# Side-chain replacements in a minibinder against Campylobacter curvus RraB

The binder covered a surface of the ribonuclease E inhibitor RraB from Campylobacter curvus made up of the N-terminal helix, an exposed strand near the C-terminus and the neighboring face of the sheet. This surface mixed nonpolar side chains with acidic ones.

Target sequence: MQNFKVLRNLADNGDNASLPRDVDHFIDFDSEKDMENFGQKIEQIGYKILSKQSPREDLKKFSINIMRNQNLENIDEDTWELINLAKDFNGVYDGWGCPIAK

Starting minibinder, 75 residues: SADDLELVTAEQRDRVREAYRTVPPDGTRVLAFPAAGTEDPDDLVIFFVTASSILLIGPGGDRVAPEETLEFIRQ

Predicted complex (target, then binder):
Amino acid sequence: MQNFKVLRNLADNGDNASLPRDVDHFIDFDSEKDMENFGQKIEQIGYKILSKQSPREDLKKFSINIMRNQNLENIDEDTWELINLAKDFNGVYDGWGCPIAK
Amino acid sequence: SADDLELVTAEQRDRVREAYRTVPPDGTRVLAFPAAGTEDPDDLVIFFVTASSILLIGPGGDRVAPEETLEFIRQ
């Protein structure tokens, strides 16, 4: 439902959901080990790891940014899969982003 | 609205994820976060990010104005 509103807003701004683009996802962990284990699993299923961040100043969590080049036609399923996978590693899914593709 | 902006806390979601990793001058990127922190994946807050603006669409899923104007989308 909420991704539907994201997709509608993208389309209103000229996005074509069928076009591939780099889609980024963000996941947070309390444990570096869990983040690393998640990272290994996520690469096995076709994502690239763009960055990892350790806690600093006011960032209290380990954070991983992953990416896959894809269209948005299955984004609801993709986000659900990542939410559940993050939970399996004691992490929390913290959203996604992409450029507009025309 | 200001009320929707208050729901976006957490250091403004890291300054809207550091202006969504530096958008190019004529690029537009979207960024969607779960509202209320860690919770219901259906409750998303949406930002449209350009090199010069950050436009908020609240958890109700409605409209945003350009930065020199007003945002705002509300249910």
């Amino acid at each position: 439902m909420q991704n539907f509103k994201v997709l509608r807003n993208l389309a209103d701004n000229g996005d074509n959901a069928s076009l591939p683009r780099d889609v980024d996802h963000f996941i947070d962990f309390d444990s570096e080990k869990d983040m690393e284990n998640f990272g290994q699993k996520i690469e096995q299923i076709g994502y690239k790891i763009l960055s990892k961040q350790s806690p600093r100043e006011d960032l209290k969590k380990f954070s991983i940014n992953i990416m896959r080049n894809q269209n948005l036609e299955n984004i609801d399923e993709d986000t659900w899969e990542l939410i559940n996978l993050a939970k399996d590693f004691n992490g929390v899914y913290d959203g996604w982003g992409c450029p507009i593709a025309k | 609205s200001a009320d929707d902006l208050e729901l976006v806390t957490a250091e403004q979601r890291d300054r809207v994820r550091e202006a969504y990793r530096t958008v190019p001058p004529d690029g537009t990127r979207v960024l969607a976060f779960p509202a209320a922190g860690t919770e219901d994946p259906d409750d998303l807050v949406i930002f449209f990010v350009t090199a010069s603006s950050i436009l908020l669409i609240g958890p109700g899923g409605d409209r945003v104005a350009p930065e020199e104007t007003l945002e705002f989308i509300r249910q």

In the starting model, the binder's first strand paired with the target's backbone at Trp96 and Cys98, while its second strand lay against the target's N-terminal helix. Each trial made replacements in the working design, the best one up to that point, and was compared with it. Every structure here, and every gain, loss or tie, was computed rather than measured.

Trial 1. Glu6Ala + Pro41Asp + Leu44Phe + Ile57Leu left predicted affinity about the same. Leu44, in the binder's second strand, had rested against target Asn3, and the larger Phe also reached Met1, Val6 and Trp96. Leu57 kept the contact with target Asn9, while Ala6 and Asp41 had no lasting partner. The wider nonpolar contact brought no net benefit in this combination, and the starting sequence remained the working design.

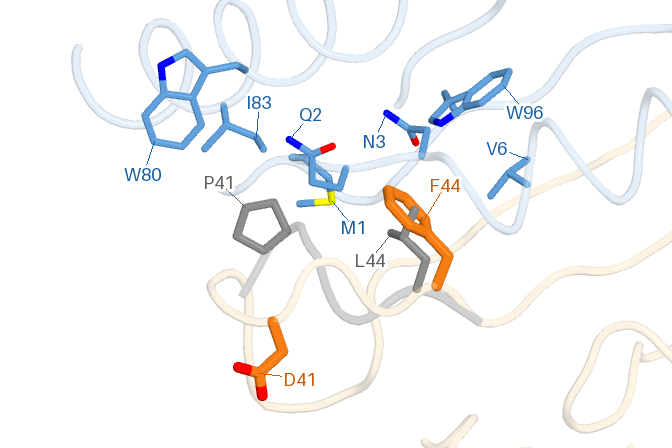
Leu44Phe and Pro41Asp near target Met1, Gln2, Asn3, Val6 and Trp96, with old side chains in gray, new ones in orange and target residues in blue. Only one of the repeated predictions is pictured each time, with dashes for its possible hydrogen bonds; the text goes by what most predictions agree on, which may be fewer bonds.

Trial 2. Asp43Gln + Leu44Lys raised predicted affinity greatly and gave a new working design. Lys44 lay against target Met1 instead of Asn3, and Gln43, in the preceding loop, grazed Met1. The binder also shifted. In its second helix, Glu11 gained contact with target Leu59 and a hydrogen bond to the Lys60 backbone, and Gln12 bonded to target Asp94. Binder Tyr20 lost its bonds to target Asp24 and Gly97. The gain may have come from this repositioning, and neither replacement could be credited alone.

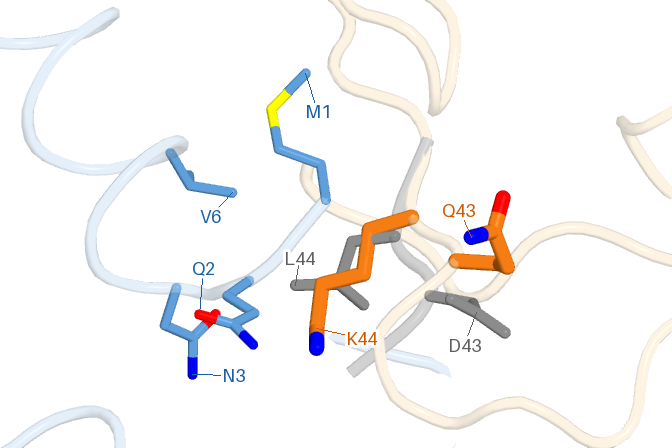
Leu44Lys and Asp43Gln beside target Met1, Gln2, Asn3 and Val6.

Trial 3. Gln12Lys + Asp42Ile was predicted to weaken binding sharply and was discarded. Lys12 turned the hydrogen bond with target Asp94 into a salt bridge. In the binder's loop, Asp42 had bonded to target Gln2 and, backbone to backbone, to Met1, whereas Ile42 only brushed Gln2. Losing this polar attachment may have outweighed the new charge pair, though Lys12 could itself have been a liability.

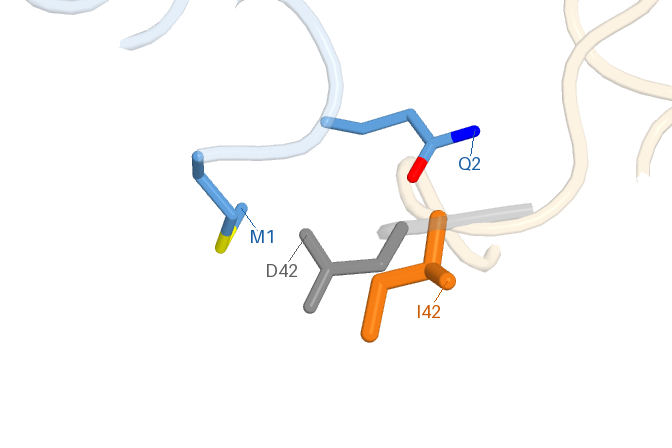
Asp42Ile next to target Met1 and Gln2.

Trial 4. Arg15Leu + Pro41Phe + Gln43Arg + Pro59Gly was strongly disfavored by the calculation and was not kept. From the binder's second helix, Arg15 had lain against target Phe26, formed salt bridges with Asp28 and Asp94, and bonded to Ser63. Leu retained only the Phe26 contact. In the loops, Phe41 met target Gln2 and Ile83 instead of Trp80, Arg43 had no stable partner, and the Gly59 backbone bonded to target Lys5. Removing a positive charge from the acidic patch was a plausible cause of the fall.

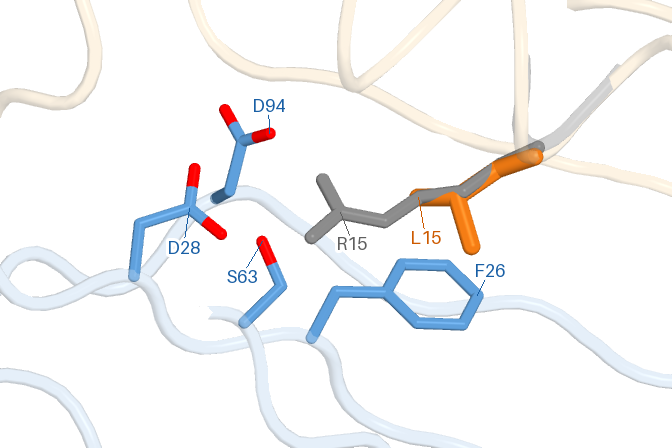
Arg15Leu among target Phe26, Asp28, Ser63 and Asp94.

Trial 5. With Ala10Ile + Thr28Val, predicted affinity held roughly steady, so the working design stood. Ile10 made fuller contact with target Leu59, but binder Glu11 lost its own contact there. Val28, just before the first strand, kept both the backbone bond and the nonpolar contact with target Ile100. Since Val resembles Thr in shape, the hydroxyl appeared dispensable.

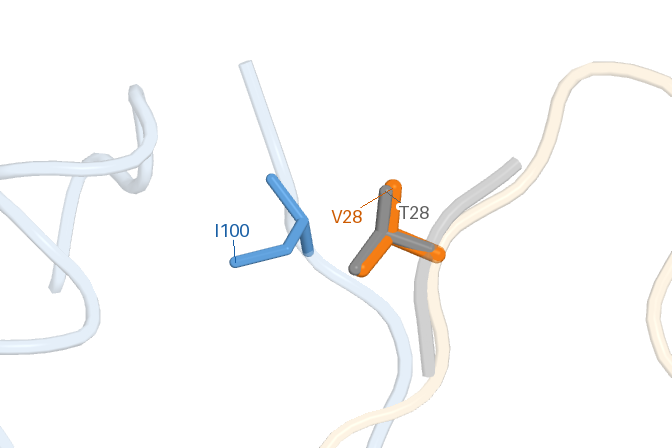
Thr28Val against target Ile100.

Trial 6. Tyr20Phe + Leu31Phe + Pro34Arg + Lys44Gln was predicted to strengthen binding, and all four were carried forward. In the first strand, Phe31 kept the contact with target Phe26 and extended over Gly97, where the lack of a side chain leaves room for a ring. Arg34 formed a backbone hydrogen bond with target Asp94, perhaps because it supplied the amide hydrogen that proline lacks. Gln44 gave up the contact with target Met1 and bonded to Asn3, while position 20 had no lasting contact before or after. The individual contributions were not separated.

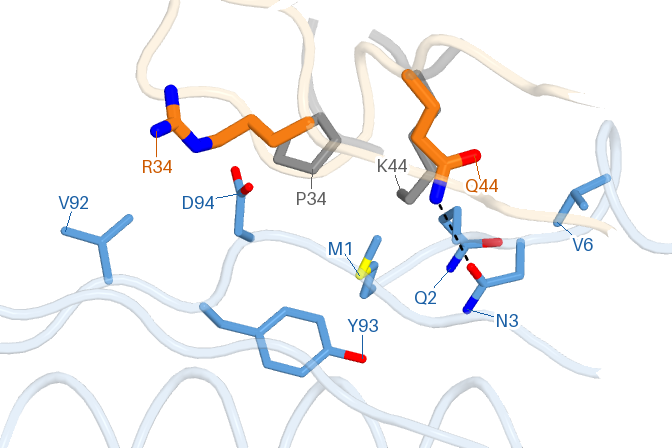
Lys44Gln and Pro34Arg with target Met1, Asn3, Val92, Tyr93 and Asp94.

Trial 7. Arg29Tyr + Phe48Thr made little difference to predicted affinity and was not adopted. In the first strand, Tyr29 replaced the salt bridge to target Asp24 with a hydrogen bond, bonded to the Gly97 backbone and lay along Gly97, Cys98 and Pro99. In the second strand, Thr48 traded the ring's contacts with target Asn9, Asn13 and Ile100 for a hydrogen bond to Asn9. Binder Glu11 exchanged its bonds to the target's Lys60 and Lys61 backbone for one to Ser63. Gains and losses may have balanced.

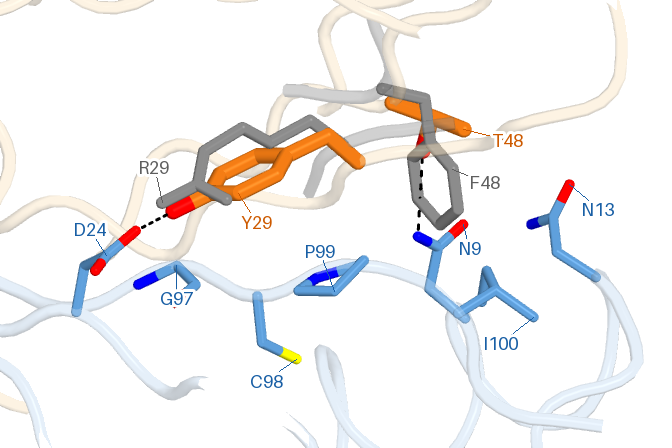
Arg29Tyr and Phe48Thr with target Asn9, Asn13, Asp24, Gly97, Cys98, Pro99 and Ile100.

Trial 8. Predicted affinity fell with Arg15Leu + Arg29Trp + Val30Leu + Ala32Glu, and the set was dropped. Leu15 again kept only target Phe26, and Trp29 spread over the target's Gly97 to Pro99 stretch without a salt bridge to Asp24. Leu30 gained target Val6 and Trp96 but lost Ile100. Glu32 put a carboxylate beside the nonpolar target residues Met1, Val6 and Trp96. The backbone pairing survived, so the lost salt bridges and this poorly matched charge were likely costs.

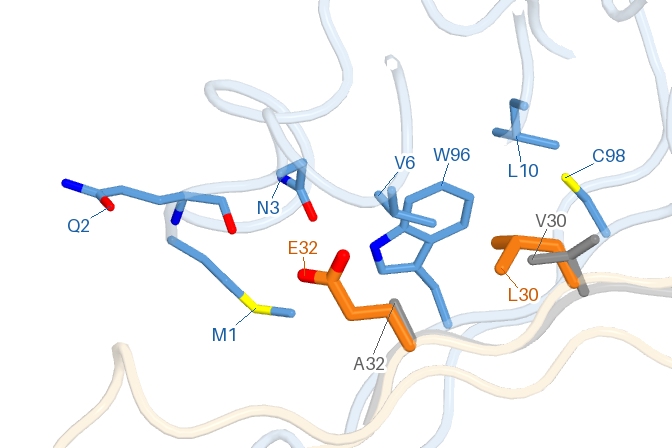
Ala32Glu and Val30Leu near target Met1, Val6, Leu10, Trp96 and Cys98.

Trial 9. Gln12Arg + Arg29Tyr produced a large fall in predicted affinity and was set aside. Tyr29 made the same contacts as in trial 7, where it had been tolerated, which pointed toward Arg12. The new arginine formed a salt bridge with target Asp94, while binder Arg15 lost its bridges to both Asp28 and Asp94. The two arginines may have competed for one acidic patch. As in trial 3, a positive charge at position 12 gained a salt bridge without a better overall prediction.

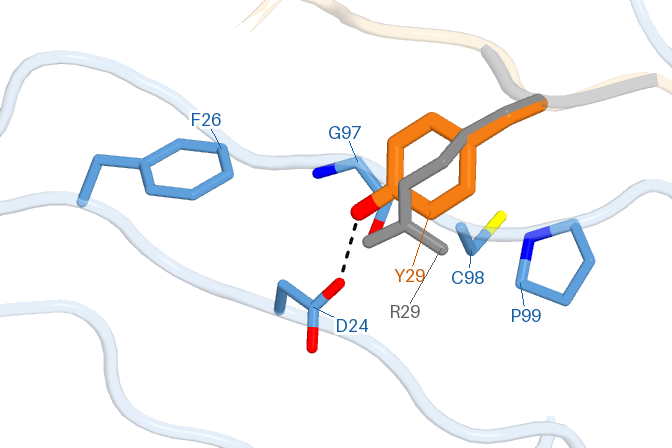
Arg29Tyr beside target Asp24, Phe26, Gly97, Cys98 and Pro99.

Trial 10. The calculation was essentially indifferent to Ala10Pro + Phe48Asn, leaving the working design unchanged. Pro10, like Ala, only skimmed target Asp58 and Leu59. Asn48 gave up the aromatic contacts and bonded to target Asn9, as Thr had done. Next to the target's asparagines, a small polar side chain seemed able to stand in for the ring.

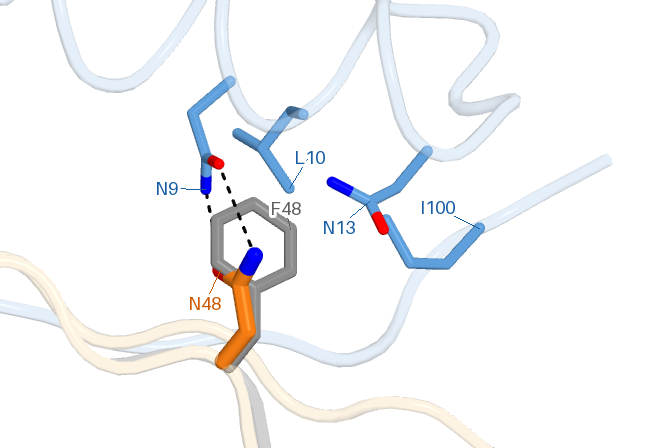
Phe48Asn with target Asn9, Leu10, Asn13 and Ile100.

Trial 11. Ala32Arg + Phe33Asn was heavily disfavored by the calculation and was abandoned. The binder could not be placed reliably, so the new contacts were unknown. Ala32 had sat against target Val6 and Trp96 within the paired strand, and Phe33 against target Phe26. A long charged side chain in the alanine's place, the loss of the ring, or both could have disrupted the pairing.

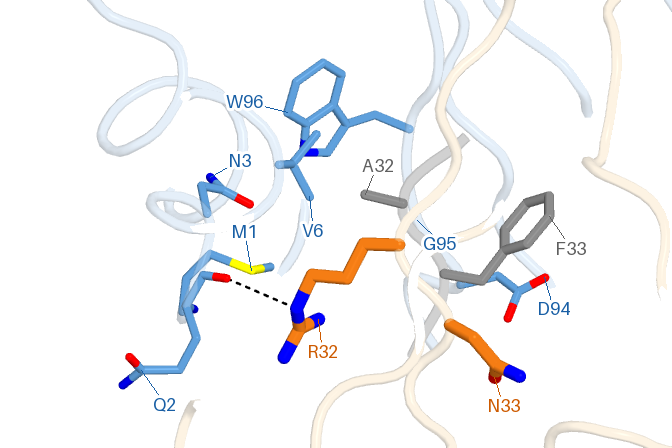
Ala32Arg and Phe33Asn with target Val6, Asp94, Gly95 and Trp96.

Trial 12. Ala10Arg + Phe33Gln was predicted to weaken binding and was not retained. Arg10 formed a salt bridge with target Asp58 but also approached the like charge of Arg56. Gln33 lost target Phe26 and made only glancing contact with Asp94 and Gly95. Together with trial 11, this suggested that an amide was a poor substitute for the ring at position 33, although neither trial isolated it.

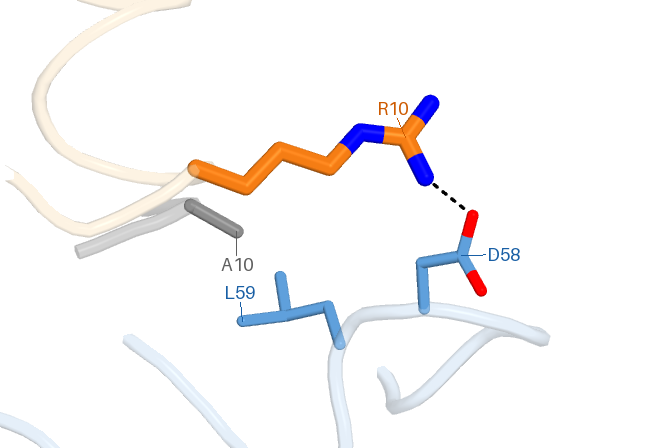
Ala10Arg near target Asp58 and Leu59.

Trial 13. For Arg29Ala + Val30Arg, predicted affinity fell steeply, and neither replacement was kept. Ala29 lost the salt bridge to target Asp24 and scarcely reached Cys98 and Pro99. Arg30 preserved the backbone bond to target Cys98 and the contact with Leu10, but lost Ile100. Position 29 thus had none of the compensating contacts seen with Tyr, and a charge probably suited the nonpolar site at position 30 poorly.

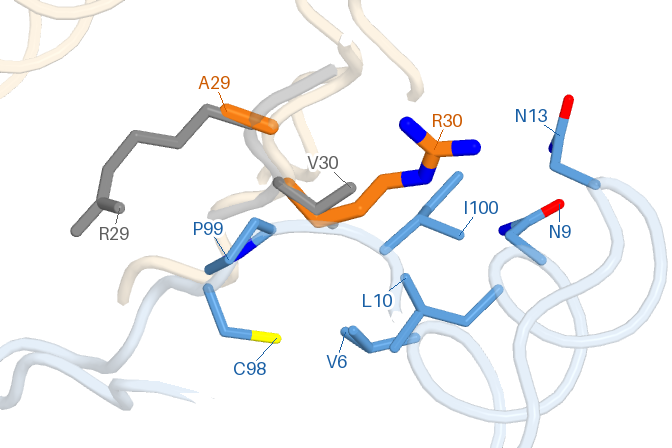
Val30Arg and Arg29Ala with target Leu10, Cys98, Pro99 and Ile100.

Trial 14. Glu11Leu + Arg29Glu was predicted to weaken binding greatly and was discarded. The model gave no dependable placement, leaving only the old contacts to reason from. A Leu side chain could not reproduce the hydrogen bonds from Glu11 to the backbone of target Lys60 and Lys61. Those bonds had also vanished in trial 7 without a net penalty, so the reversed charge at position 29, formerly paired with target Asp24, was at least as plausible a cause.

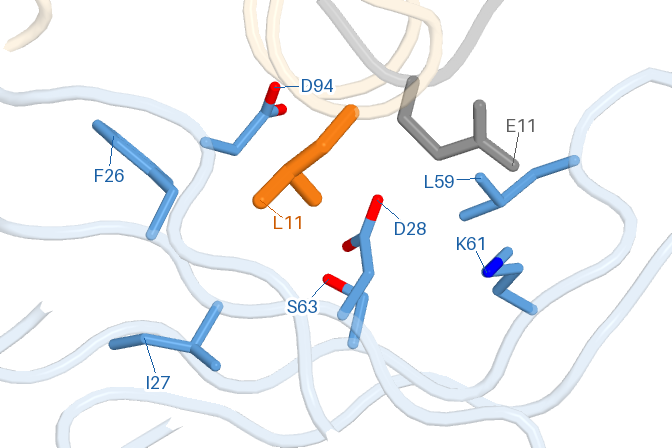
Glu11Leu with target Asp28, Leu59, Lys61, Ser63 and Asp94.

Trial 15. Gln44Glu + Ile57Leu lowered predicted affinity by a wide margin, so the working design was retained. Glu44 lost the hydrogen bond to target Asn3 and lay against Met1, while Leu57, in the third strand, made only faint contact with target Asn9. Binder Pro41 also lost target Met1 and Ile83, and binder Phe48 lost target Ile100. Leu57 had been tolerated in trial 1, in a different setting, which tentatively implicated the negative charge at position 44.

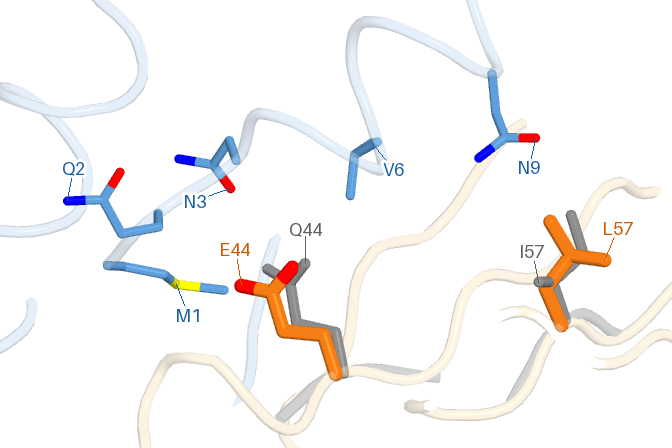
Gln44Glu and Ile57Leu with target Met1, Gln2, Asn3, Val6 and Asn9.

Trial 16. Glu11Lys + Arg15Ile + Asp42Glu + Pro59Leu was disfavored by the calculation and was not adopted. Lys11 left target Lys60 and Lys61 and took over the salt bridges to Asp28 and Asp94, while Ile15 kept only target Phe26. Glu42 touched target Met1 and Gln2 but lost the bond to the Gln2 backbone, and binder Leu59 lost the backbone bond to target Lys5. Supplying the positive charge from another position apparently did not make up for these losses.

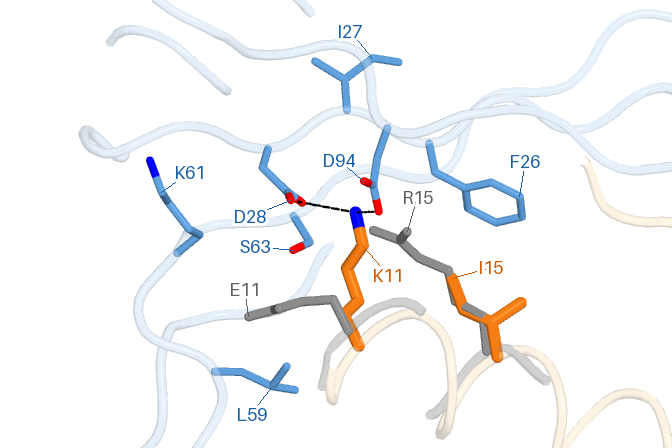
Glu11Lys and Arg15Ile with target Phe26, Asp28, Leu59, Lys61, Ser63 and Asp94.

The best design overall came from trial 6 and differed from the start by Tyr20Phe + Leu31Phe + Pro34Arg + Asp43Gln + Leu44Gln. Its predicted affinity was far higher than that of the starting sequence, and its interface was modelled with confidence.

Final sequence: SADDLELVTAEQRDRVREAFRTVPPDGTRVFAFRAAGTEDPDQQVIFFVTASSILLIGPGGDRVAPEETLEFIRQ

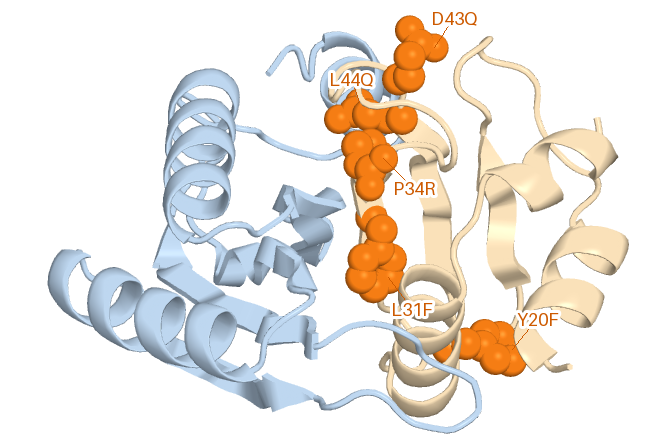
The whole final complex, with the target in pale blue, the binder in pale orange and the side chains that differ from the start as orange spheres.

With the caveat that replacements were always tried in groups, the predictions favored a binder strand paired with the target's backbone at Asp94, Trp96 and Cys98. Along it, they favored compact nonpolar Val30 and Ala32 facing target Val6, Leu10 and Trp96, aromatic Phe31 and Phe33 against target Phe26, and a backbone donor at position 34. Target Asp24 was suited by Arg29, or possibly a hydrogen-bonding Tyr. At the target's Asp28 and Asp94, the preferred arrangement was Arg15 beside a neutral Gln12, with binder Glu11 toward the neighboring loop. The target's N-terminus was best met by the binder's polar Asp42 and Gln44.

Binder positions 10, 28 and 48 tolerated some variation. The predictions argued against charges at positions 30 and 32, an amide side chain at 33, a positive charge at 12, an acid at 29 or 44, and a nonpolar substitute for Arg15.